The surface that the binder covers on its target, an IrrE N-terminal-like domain-containing protein from Actinomycetes, has three parts. A site rich in histidine and glutamate receives the binder's N-terminal loop, a largely hydrophobic patch meets its fifth helix, and a mixed polar and nonpolar flank lies along its second helix. The binder is a minibinder of 93 residues.

Target sequence: MSQTDCGARTQRPWSTLLPAHPNTDVWPTNSLPPTVLGCTDGTSIWLTVEQTVAEARCTLVHELIHLERGHSTCQPPDVEADVAREAAQRLIPIDELADALTQARSELEAAELLWVDVDTLRTRLAFLDDVEYSRLGLAHDLAC

Starting binder sequence: MRISASERSERVVDSIDYALEELKELVEELIEESADDEEKREKYESILELVDEIIDNNSEKFLEELKEALAELAKSEPTLYYIIERFLARLFQ

This is the structural model for those sequences.
Amino acid sequence: MSQTDCGARTQRPWSTLLPAHPNTDVWPTNSLPPTVLGCTDGTSIWLTVEQTVAEARCTLVHELIHLERGHSTCQPPDVEADVAREAAQRLIPIDELADALTQARSELEAAELLWVDVDTLRTRLAFLDDVEYSRLGLAHDLAC
Amino acid sequence: MRISASERSERVVDSIDYALEELKELVEELIEESADDEEKREKYESILELVDEIIDNNSEKFLEELKEALAELAKSEPTLYYIIERFLARLFQ
Repeated sequence: MSQTDCGARTQRPWSTLLPAHPNTDVWPTNSLPPTVLGCTDGTSIWLTVEQTVAEARCTLVHELIHLERGHSTCQPPDVEADVAREAAQRLIPIDELADALTQARSELEAAELLWVDVDTLRTRLAFLDDVEYSRLGLAHDLAC
Repeated sequence: MRISASERSERVVDSIDYALEELKELVEELIEESADDEEKREKYESILELVDEIIDNNSEKFLEELKEALAELAKSEPTLYYIIERFLARLFQ
């Protein structure tokens, strides 16, 4: 009877990130400029091998959103910021955020629990809406 | 395109020990996901055993077996291709 909630963890493993885009090739590379974690040409995705697993998860979702939006070239900063916002929302559902913030003693520890990089966690927190903010307040009160 | 915003000193730990610990975490998650698929679970568990032997005993003799097992996994599971190739690059570059 309580088996239906085990699905929340299926968004953590690498393999579950790709089923939404089964025809997209994701290529490893070590040839991107030093600060570039990933890119897309509108068909394929390239990810640097020089990043952590948590970073790679975040970078993959970021590039998948570019593909979904039909982007094939570089986008302006405001478009990139909005892609980052959506990636953070997909990677960090509000209930998982609430649980991580209850358990973690630092921003880094929270990001580790969520299997994301710190920049993605900061982005998630920066874009909380009023409903989500209230949800976090309730979760904190109940955990205490 | 995603550009790094993190401090460079904290972005990636460039050590074999760290890469082995990351691989261990990935394989443990794969085992948990494959609870209903004994063949996959046994494959992942054998990889975990190799990783543990290397971590616990500093046994370089299992490195070649690990490399071969990861290469075979990358061939048989297309959804893991990038992440396995990332580990191959980090461990055996």

Nothing here is measured: the structures are computed, and every outcome is a prediction that rests on a score for the modelled interface. Each mutant is made from the best design so far and compared with it. Target residues are always identified as such, and all others belong to the binder.

## Positions 12 and 79

With serine in place of Val12 and tryptophan in place of Thr79, the mutant is far inferior by the score. In the starting design, Val12 in helix 1 rests against target Gln51, and the backbone of Thr79 in helix 5 hydrogen-bonds to target Trp14. The mutant cannot be placed reliably on the target, so neither the lost hydrophobic group nor the added bulk can be singled out.

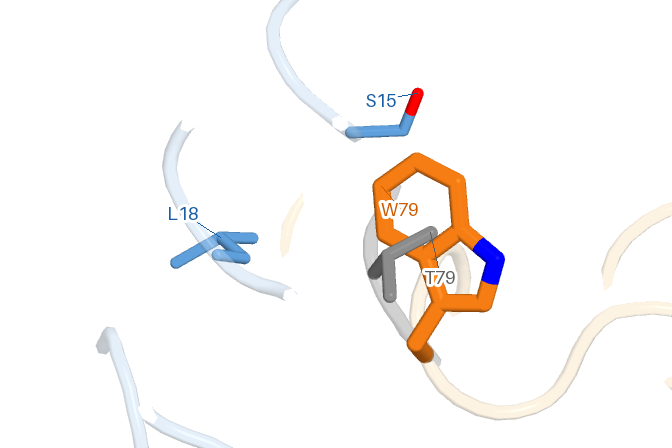
Tryptophan in place of Thr79 near target Ser15 and Leu18, with the old side chain gray, the new one orange and target residues blue. Throughout, dashed lines are the polar contacts of just the one model drawn; the discussion ignores those that don't recur across predictions.

## Position 1

Serine in place of Met1 gives a far inferior score. The methionine side chain lies against target Val36, while its backbone hydrogen-bonds to target His62, Glu63, His66 and Glu80. No dependable binding arrangement emerges with serine. Its backbone offers the same groups, so the long nonpolar side chain probably helps to seat the terminus.

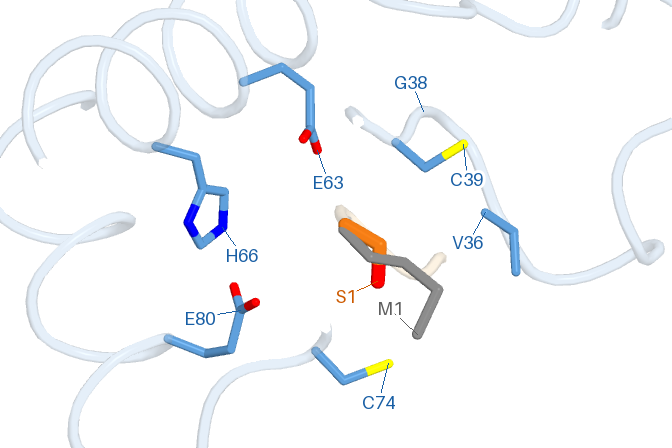
Serine in place of Met1 among target Val36, Cys39, Glu63, His66 and Glu80.

## Positions 82 and 89

The mutant with tryptophan in place of Tyr82 and tyrosine in place of Ala89 is inferior by the score. Tyr82 in helix 5 sits among target Trp14, Val26, Pro28, Leu47, Thr48 and Ala56. Tryptophan keeps most of these neighbours but loses target Thr48, including a hydrogen bond to its backbone. Tyr89 extends alanine's contact with target Val49 to target Asn30 and Glu50, hydrogen-bonding to the latter. The two mutations may pull in opposite directions.

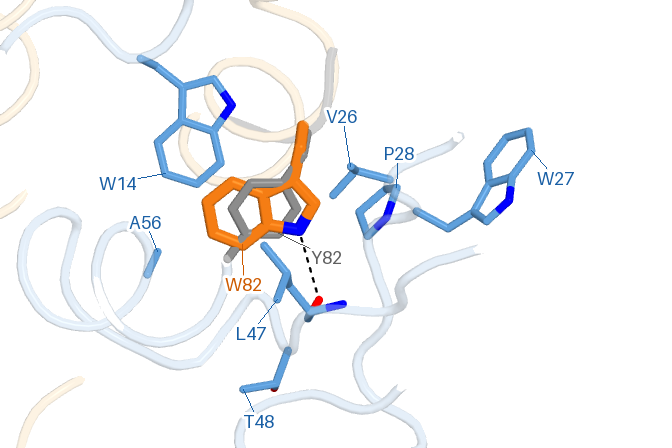
Tryptophan in place of Tyr82 beside target Trp14, Val26, Pro28, Leu47 and Thr48.

## Position 83

Leucine in place of Ile83 leaves the score essentially unchanged, and isoleucine stays. Both side chains reach from helix 5 to target Trp14 and Val53, and in the mutant Thr79 also meets target Leu18. The site appears to accept either branching pattern in a hydrophobic residue of this size.

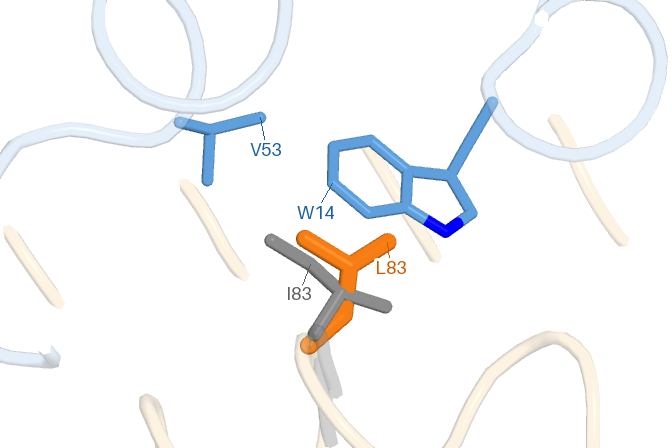
Leucine in place of Ile83 with target Trp14 and Val53.

## Positions 82 and 86

Pairing tryptophan in place of Tyr82 with phenylalanine in place of Arg86 proves inferior by the score. The binder shifts, with tryptophan reaching target Leu18 and Leu60 and phenylalanine lying against target Pro28, Val49, Val53 and Ala56. The original residues' hydrogen bonds to the backbones of target Thr48 and Gln51 disappear, although Arg90 takes over the latter, and Tyr81 leaves target Trp27 and Pro28. The new hydrophobic contacts apparently fail to repay these losses.

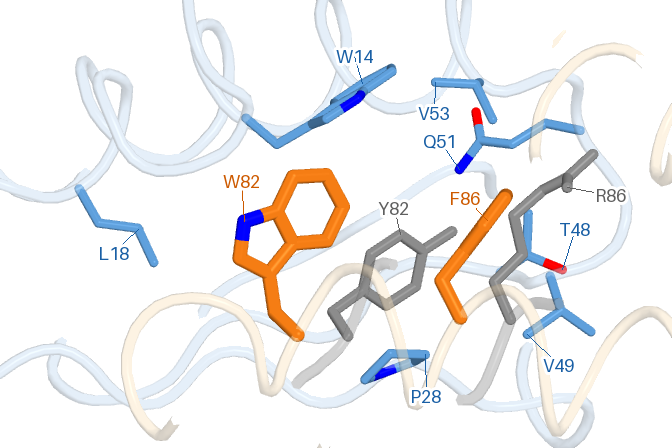
Tryptophan in place of Tyr82 and phenylalanine in place of Arg86, near target Trp14, Pro28, Thr48 and Gln51.

## Positions 81 and 82

Arginine in place of Tyr81, together with tryptophan in place of Tyr82, is far inferior by the score. Arginine still lies on target Trp27 and Pro28, and tryptophan here hydrogen-bonds to the backbones of target Leu47 and Thr48. However, Glu22 and Phe87 lose their packing against target Val53, and Arg86 loses target Val49. Accommodating the pair seems to loosen the surrounding interface.

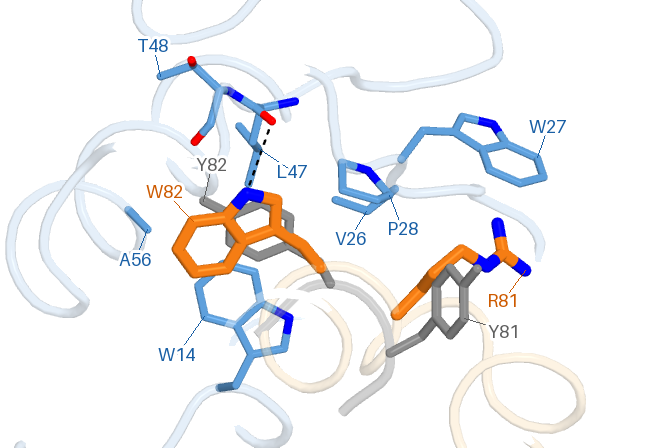
Arginine in place of Tyr81 and tryptophan in place of Tyr82, with target Trp27, Pro28, Leu47 and Thr48.

## Positions 85 and 86

With phenylalanine in place of Glu85 and tyrosine in place of Arg86, the score is far inferior. Originally, Glu85 touches target Pro28, while Arg86 lies along target Val49 and Thr52 and hydrogen-bonds to the backbone of target Gln51. Two rigid rings may fit this part of helix 5 poorly, but there is no trustworthy model of the complex to confirm it.

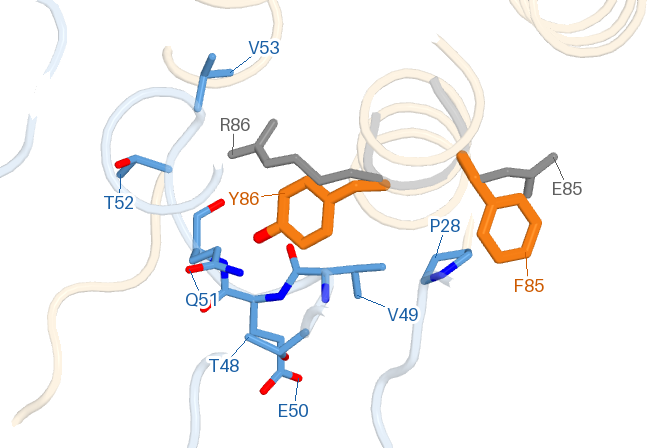
Phenylalanine in place of Glu85 and tyrosine in place of Arg86, overlaid on the earlier pose near target Pro28, Val49 and Gln51.

## Position 5

The mutant with proline in place of Ala5 is level with the starting design by the score and is not retained. Alanine, in the N-terminal loop, has no lasting contact with the target, whereas proline touches target Asp119. The extra contact and the more restricted backbone bring no evident benefit.

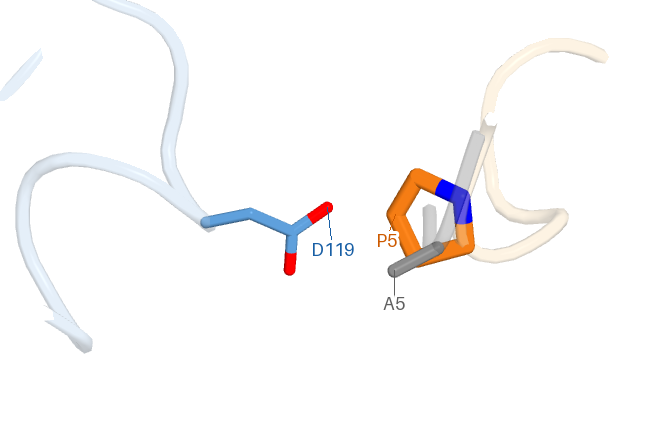
Proline in place of Ala5 next to target Asp119.

## Serine at position 29

Serine in place of Glu29 is superior by the score and is carried forward. Glutamate, in helix 2, forms a salt bridge with target Arg9 and leans on target Trp115. Serine gives up the bridge, keeps the tryptophan contact and adds target Pro13. Elsewhere, Arg2 gains packing against target Leu37, and Thr79 against target Leu18. A carboxylate may be unwelcome beside these largely nonpolar rings, even with a positive partner nearby.

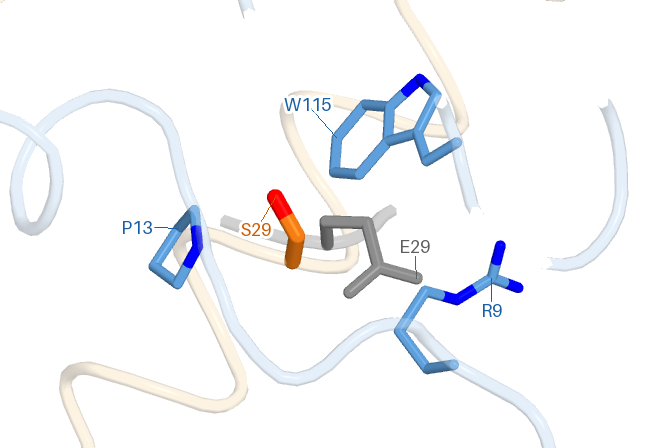
Serine in place of Glu29 with target Arg9, Pro13 and Trp115.

## Positions 22 and 25

Phenylalanine in place of Glu22 and asparagine in place of Glu25 make a mutant far inferior by the score. In helix 2, Glu22 sits against target Thr52 and Val53 and hydrogen-bonds to the valine's backbone, while Glu25 only grazes target Arg9 and Trp115. Phenylalanine cannot make that bond, which is a plausible cause, but the mutant's placement is uncertain and the mutations are not separated.

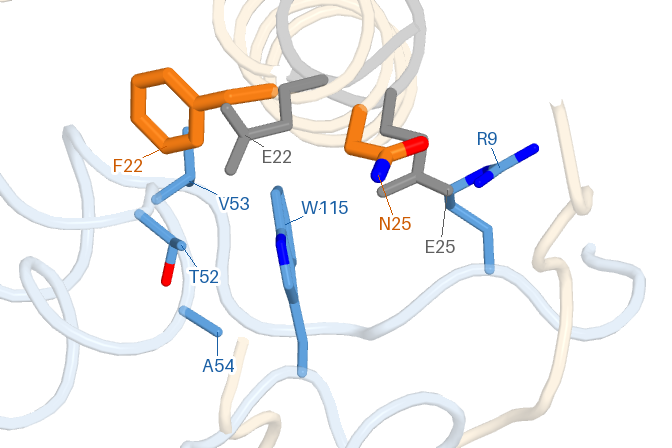
Phenylalanine in place of Glu22 and asparagine in place of Glu25, overlaid on the earlier pose near target Arg9, Val53 and Trp115.

## Lysine at position 29

Lysine in place of Ser29 scores about the same as the best design so far, so serine remains. Both contact target Pro13 and Trp115. Nearby, Glu25 settles against target Trp115 and Glu22 loses target Thr52. Since a long cationic residue does as well as a small neutral one, the earlier gain probably reflects removal of the acid more than a need for space.

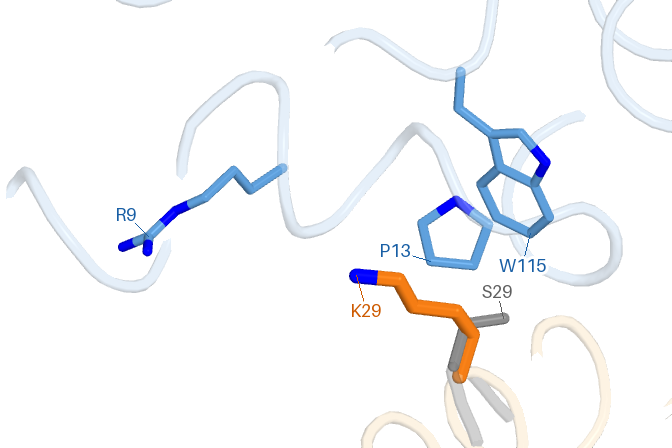
Lysine in place of Ser29 with target Arg9, Pro13 and Trp115.

## Position 89

On its own, tyrosine in place of Ala89 yields a superior score, and the mutant becomes the best design so far. Alanine reaches only target Val49. Tyrosine also covers target Glu50 and hydrogen-bonds to it, as suits a ring with a polar tip at the edge of a hydrophobic patch. Glu32 additionally meets target Ala8. The result points to Trp82 as the liability when these two mutations are paired.

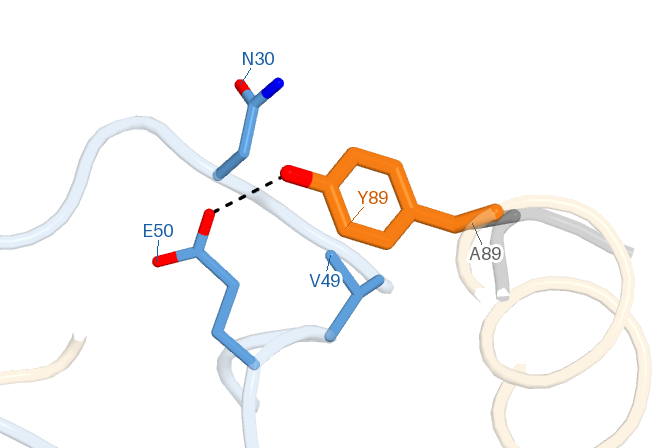
Tyrosine in place of Ala89 near target Asn30, Val49 and Glu50.

## Position 86

Phenylalanine in place of Arg86, with no other mutation, is far inferior by the score. The ring touches target Val49 and Gln51 but loses target Thr52 and cannot reproduce arginine's hydrogen bond to the target backbone. Helix 2 also loses contacts, including a salt bridge from Glu25 to target Arg9. Arginine's flexible stem and hydrogen-donating tip seem to help position the binder.

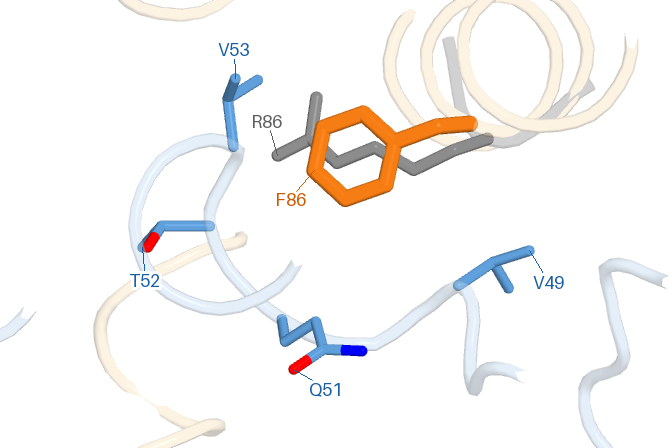
Phenylalanine in place of Arg86 beside target Val49, Gln51, Thr52 and Val53.

## Position 82

The single mutant with tryptophan in place of Tyr82 is far inferior by the score. At this stage tyrosine hydrogen-bonds to both target Gln51 and the backbone of target Thr48. Tryptophan makes neither bond and exchanges target Thr48 and Val49 for target Leu60, while Ile83 loses target Val53. Because Trp82 also fares badly alongside Arg81, where it does form hydrogen bonds, its size and shape probably matter too.

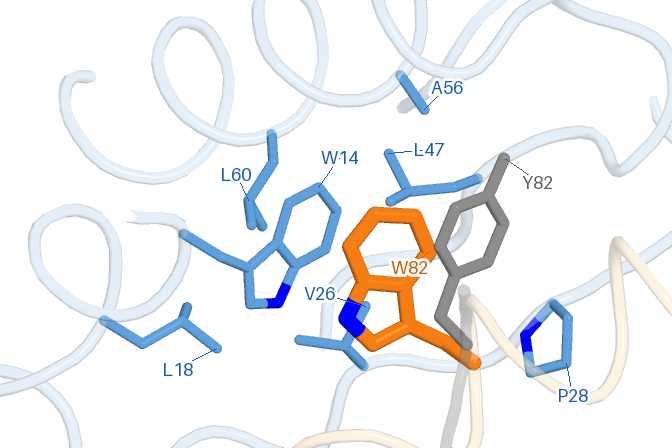
Tryptophan in place of Tyr82 among target Trp14, Val26, Pro28, Leu47, Ala56 and Leu60.

## Positions 25 and 33

With arginine in place of Glu25 and tyrosine in place of Glu33, the mutant is superior by the score, and both mutations are kept. Position 25 trades its salt bridge with target Arg9 for packing against target Trp115 and hydrogen bonds to the backbones of target Glu112 and Leu113, whose carbonyls suit a guanidinium group.

Position 33 leaves target Ser15 and Thr16, lies against target Arg12 and Pro13, and hydrogen-bonds to the backbone of target Thr10. Ser29 and Leu30 also close on target Pro13, and Glu32 bonds to target Thr10. Either mutation, or both, could account for the gain.

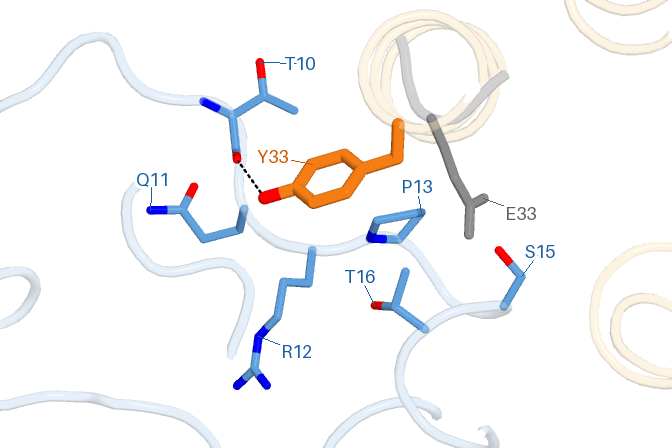
Tyrosine in place of Glu33 near target Thr10, Arg12, Pro13, Ser15 and Thr16.

## Position 86 revisited

Introduced into this new background, phenylalanine in place of Arg86 is inferior by the score. Again the ring touches target Val49 and Gln51 without a hydrogen bond. Arg90 now bonds to the backbones of those two target residues, which may soften the loss, but Tyr82 loses its packing against target Val49 and Tyr89 its packing against target Glu50.

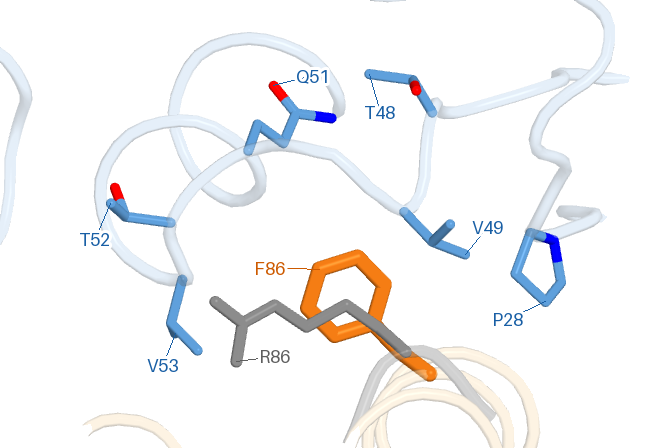
Phenylalanine in place of Arg86 with target Pro28, Val49, Gln51 and Thr52.

## Positions 1 and 82

Combining serine in place of Met1 with tryptophan in place of Tyr82 gives a far inferior score. Serine retains target Cys39, His62 and Glu80, but loses target Val36 and the hydrogen bonds to target Glu63 and His66. Tryptophan forfeits both of tyrosine's hydrogen bonds. Each mutation is damaging alone, so both probably contribute here.

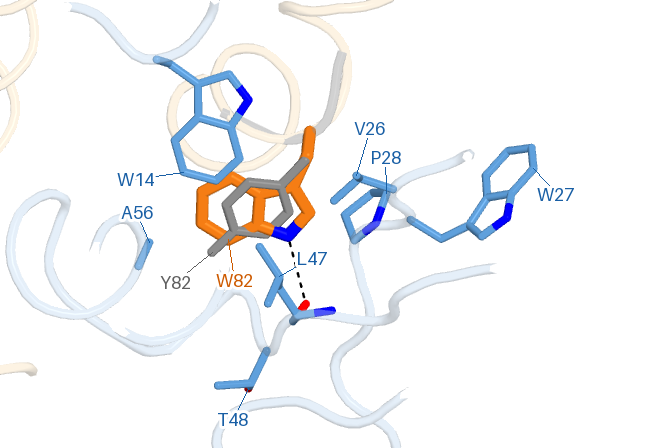
Tryptophan in place of Tyr82 near target Trp14, Val26, Pro28, Leu47 and Thr48.

## Positions 33 and 79

Glutamate in place of Tyr33 and aspartate in place of Thr79 leave the score much as it is, and neither is adopted. Glu33 returns to target Ser15 and Thr16 while keeping target Pro13. Asp79 preserves the backbone hydrogen bond to target Trp14 and touches target Leu18. Undoing Tyr33 at no apparent cost suggests that Arg25 supplies much of the earlier gain, although Asp79 could be masking a loss.

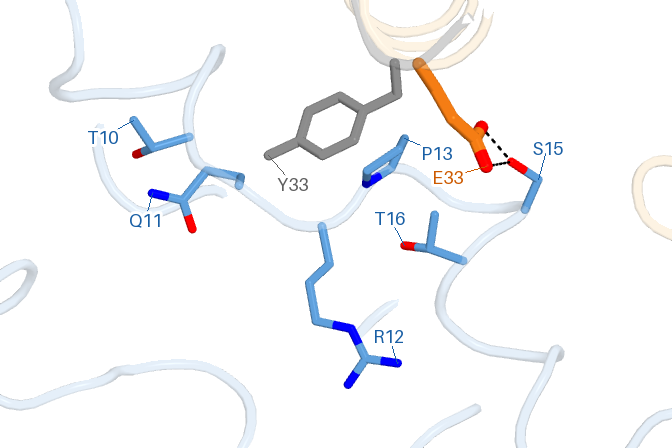
Glutamate in place of Tyr33 near target Thr10, Arg12, Pro13, Ser15 and Thr16.

## What the target wants from a binder

The best design overall has arginine in place of Glu25, serine in place of Glu29, tyrosine in place of Glu33 and tyrosine in place of Ala89. It is far superior to the starting design by the score, and its interface is predicted with confidence.

Final binder sequence: MRISASERSERVVDSIDYALEELKRLVESLIEYSADDEEKREKYESILELVDEIIDNNSEKFLEELKEALAELAKSEPTLYYIIERFLYRLFQ

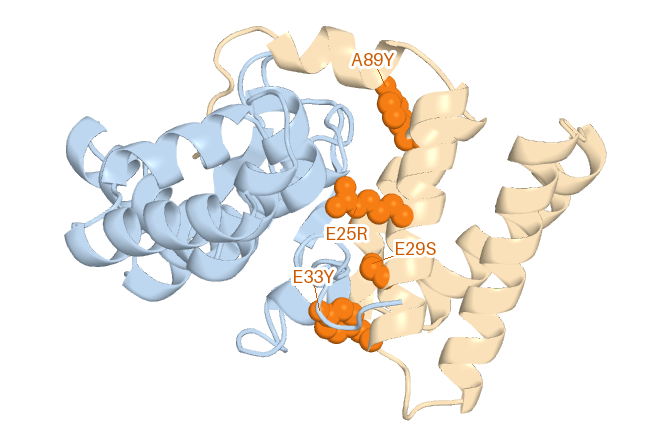
The final complex, with the target pale blue, the binder pale orange and side chains that differ from the start as orange spheres.

The predictions favor an N-terminal loop that begins with methionine, its backbone bonded to the target's histidine and glutamate cluster. Arg2 and Ser4, which are never varied, pair with the target backbone, and Arg2 adds a salt bridge to target Asp117.

On helix 5, they favor side chains that combine packing with hydrogen bonding: tyrosine at 82 within the hydrophobic patch, arginine at 86 by the backbone of target Gln51, and tyrosine at 89 beside target Glu50. Position 83 accepts isoleucine or leucine.

On helix 2, they favor serine or lysine over glutamate at 29. With less certainty, they favor keeping Glu22 by target Val53 and placing arginine at 25 against target Trp115, while position 33 appears more tolerant.

The predictions argue against serine at 1, tryptophan at 82 and aromatic residues at 86. A larger ring helps at the edge of this interface, where it replaces a small residue, but is disfavored where it displaces the well-fitted, hydrogen-bonded side chains of Tyr82 and Arg86.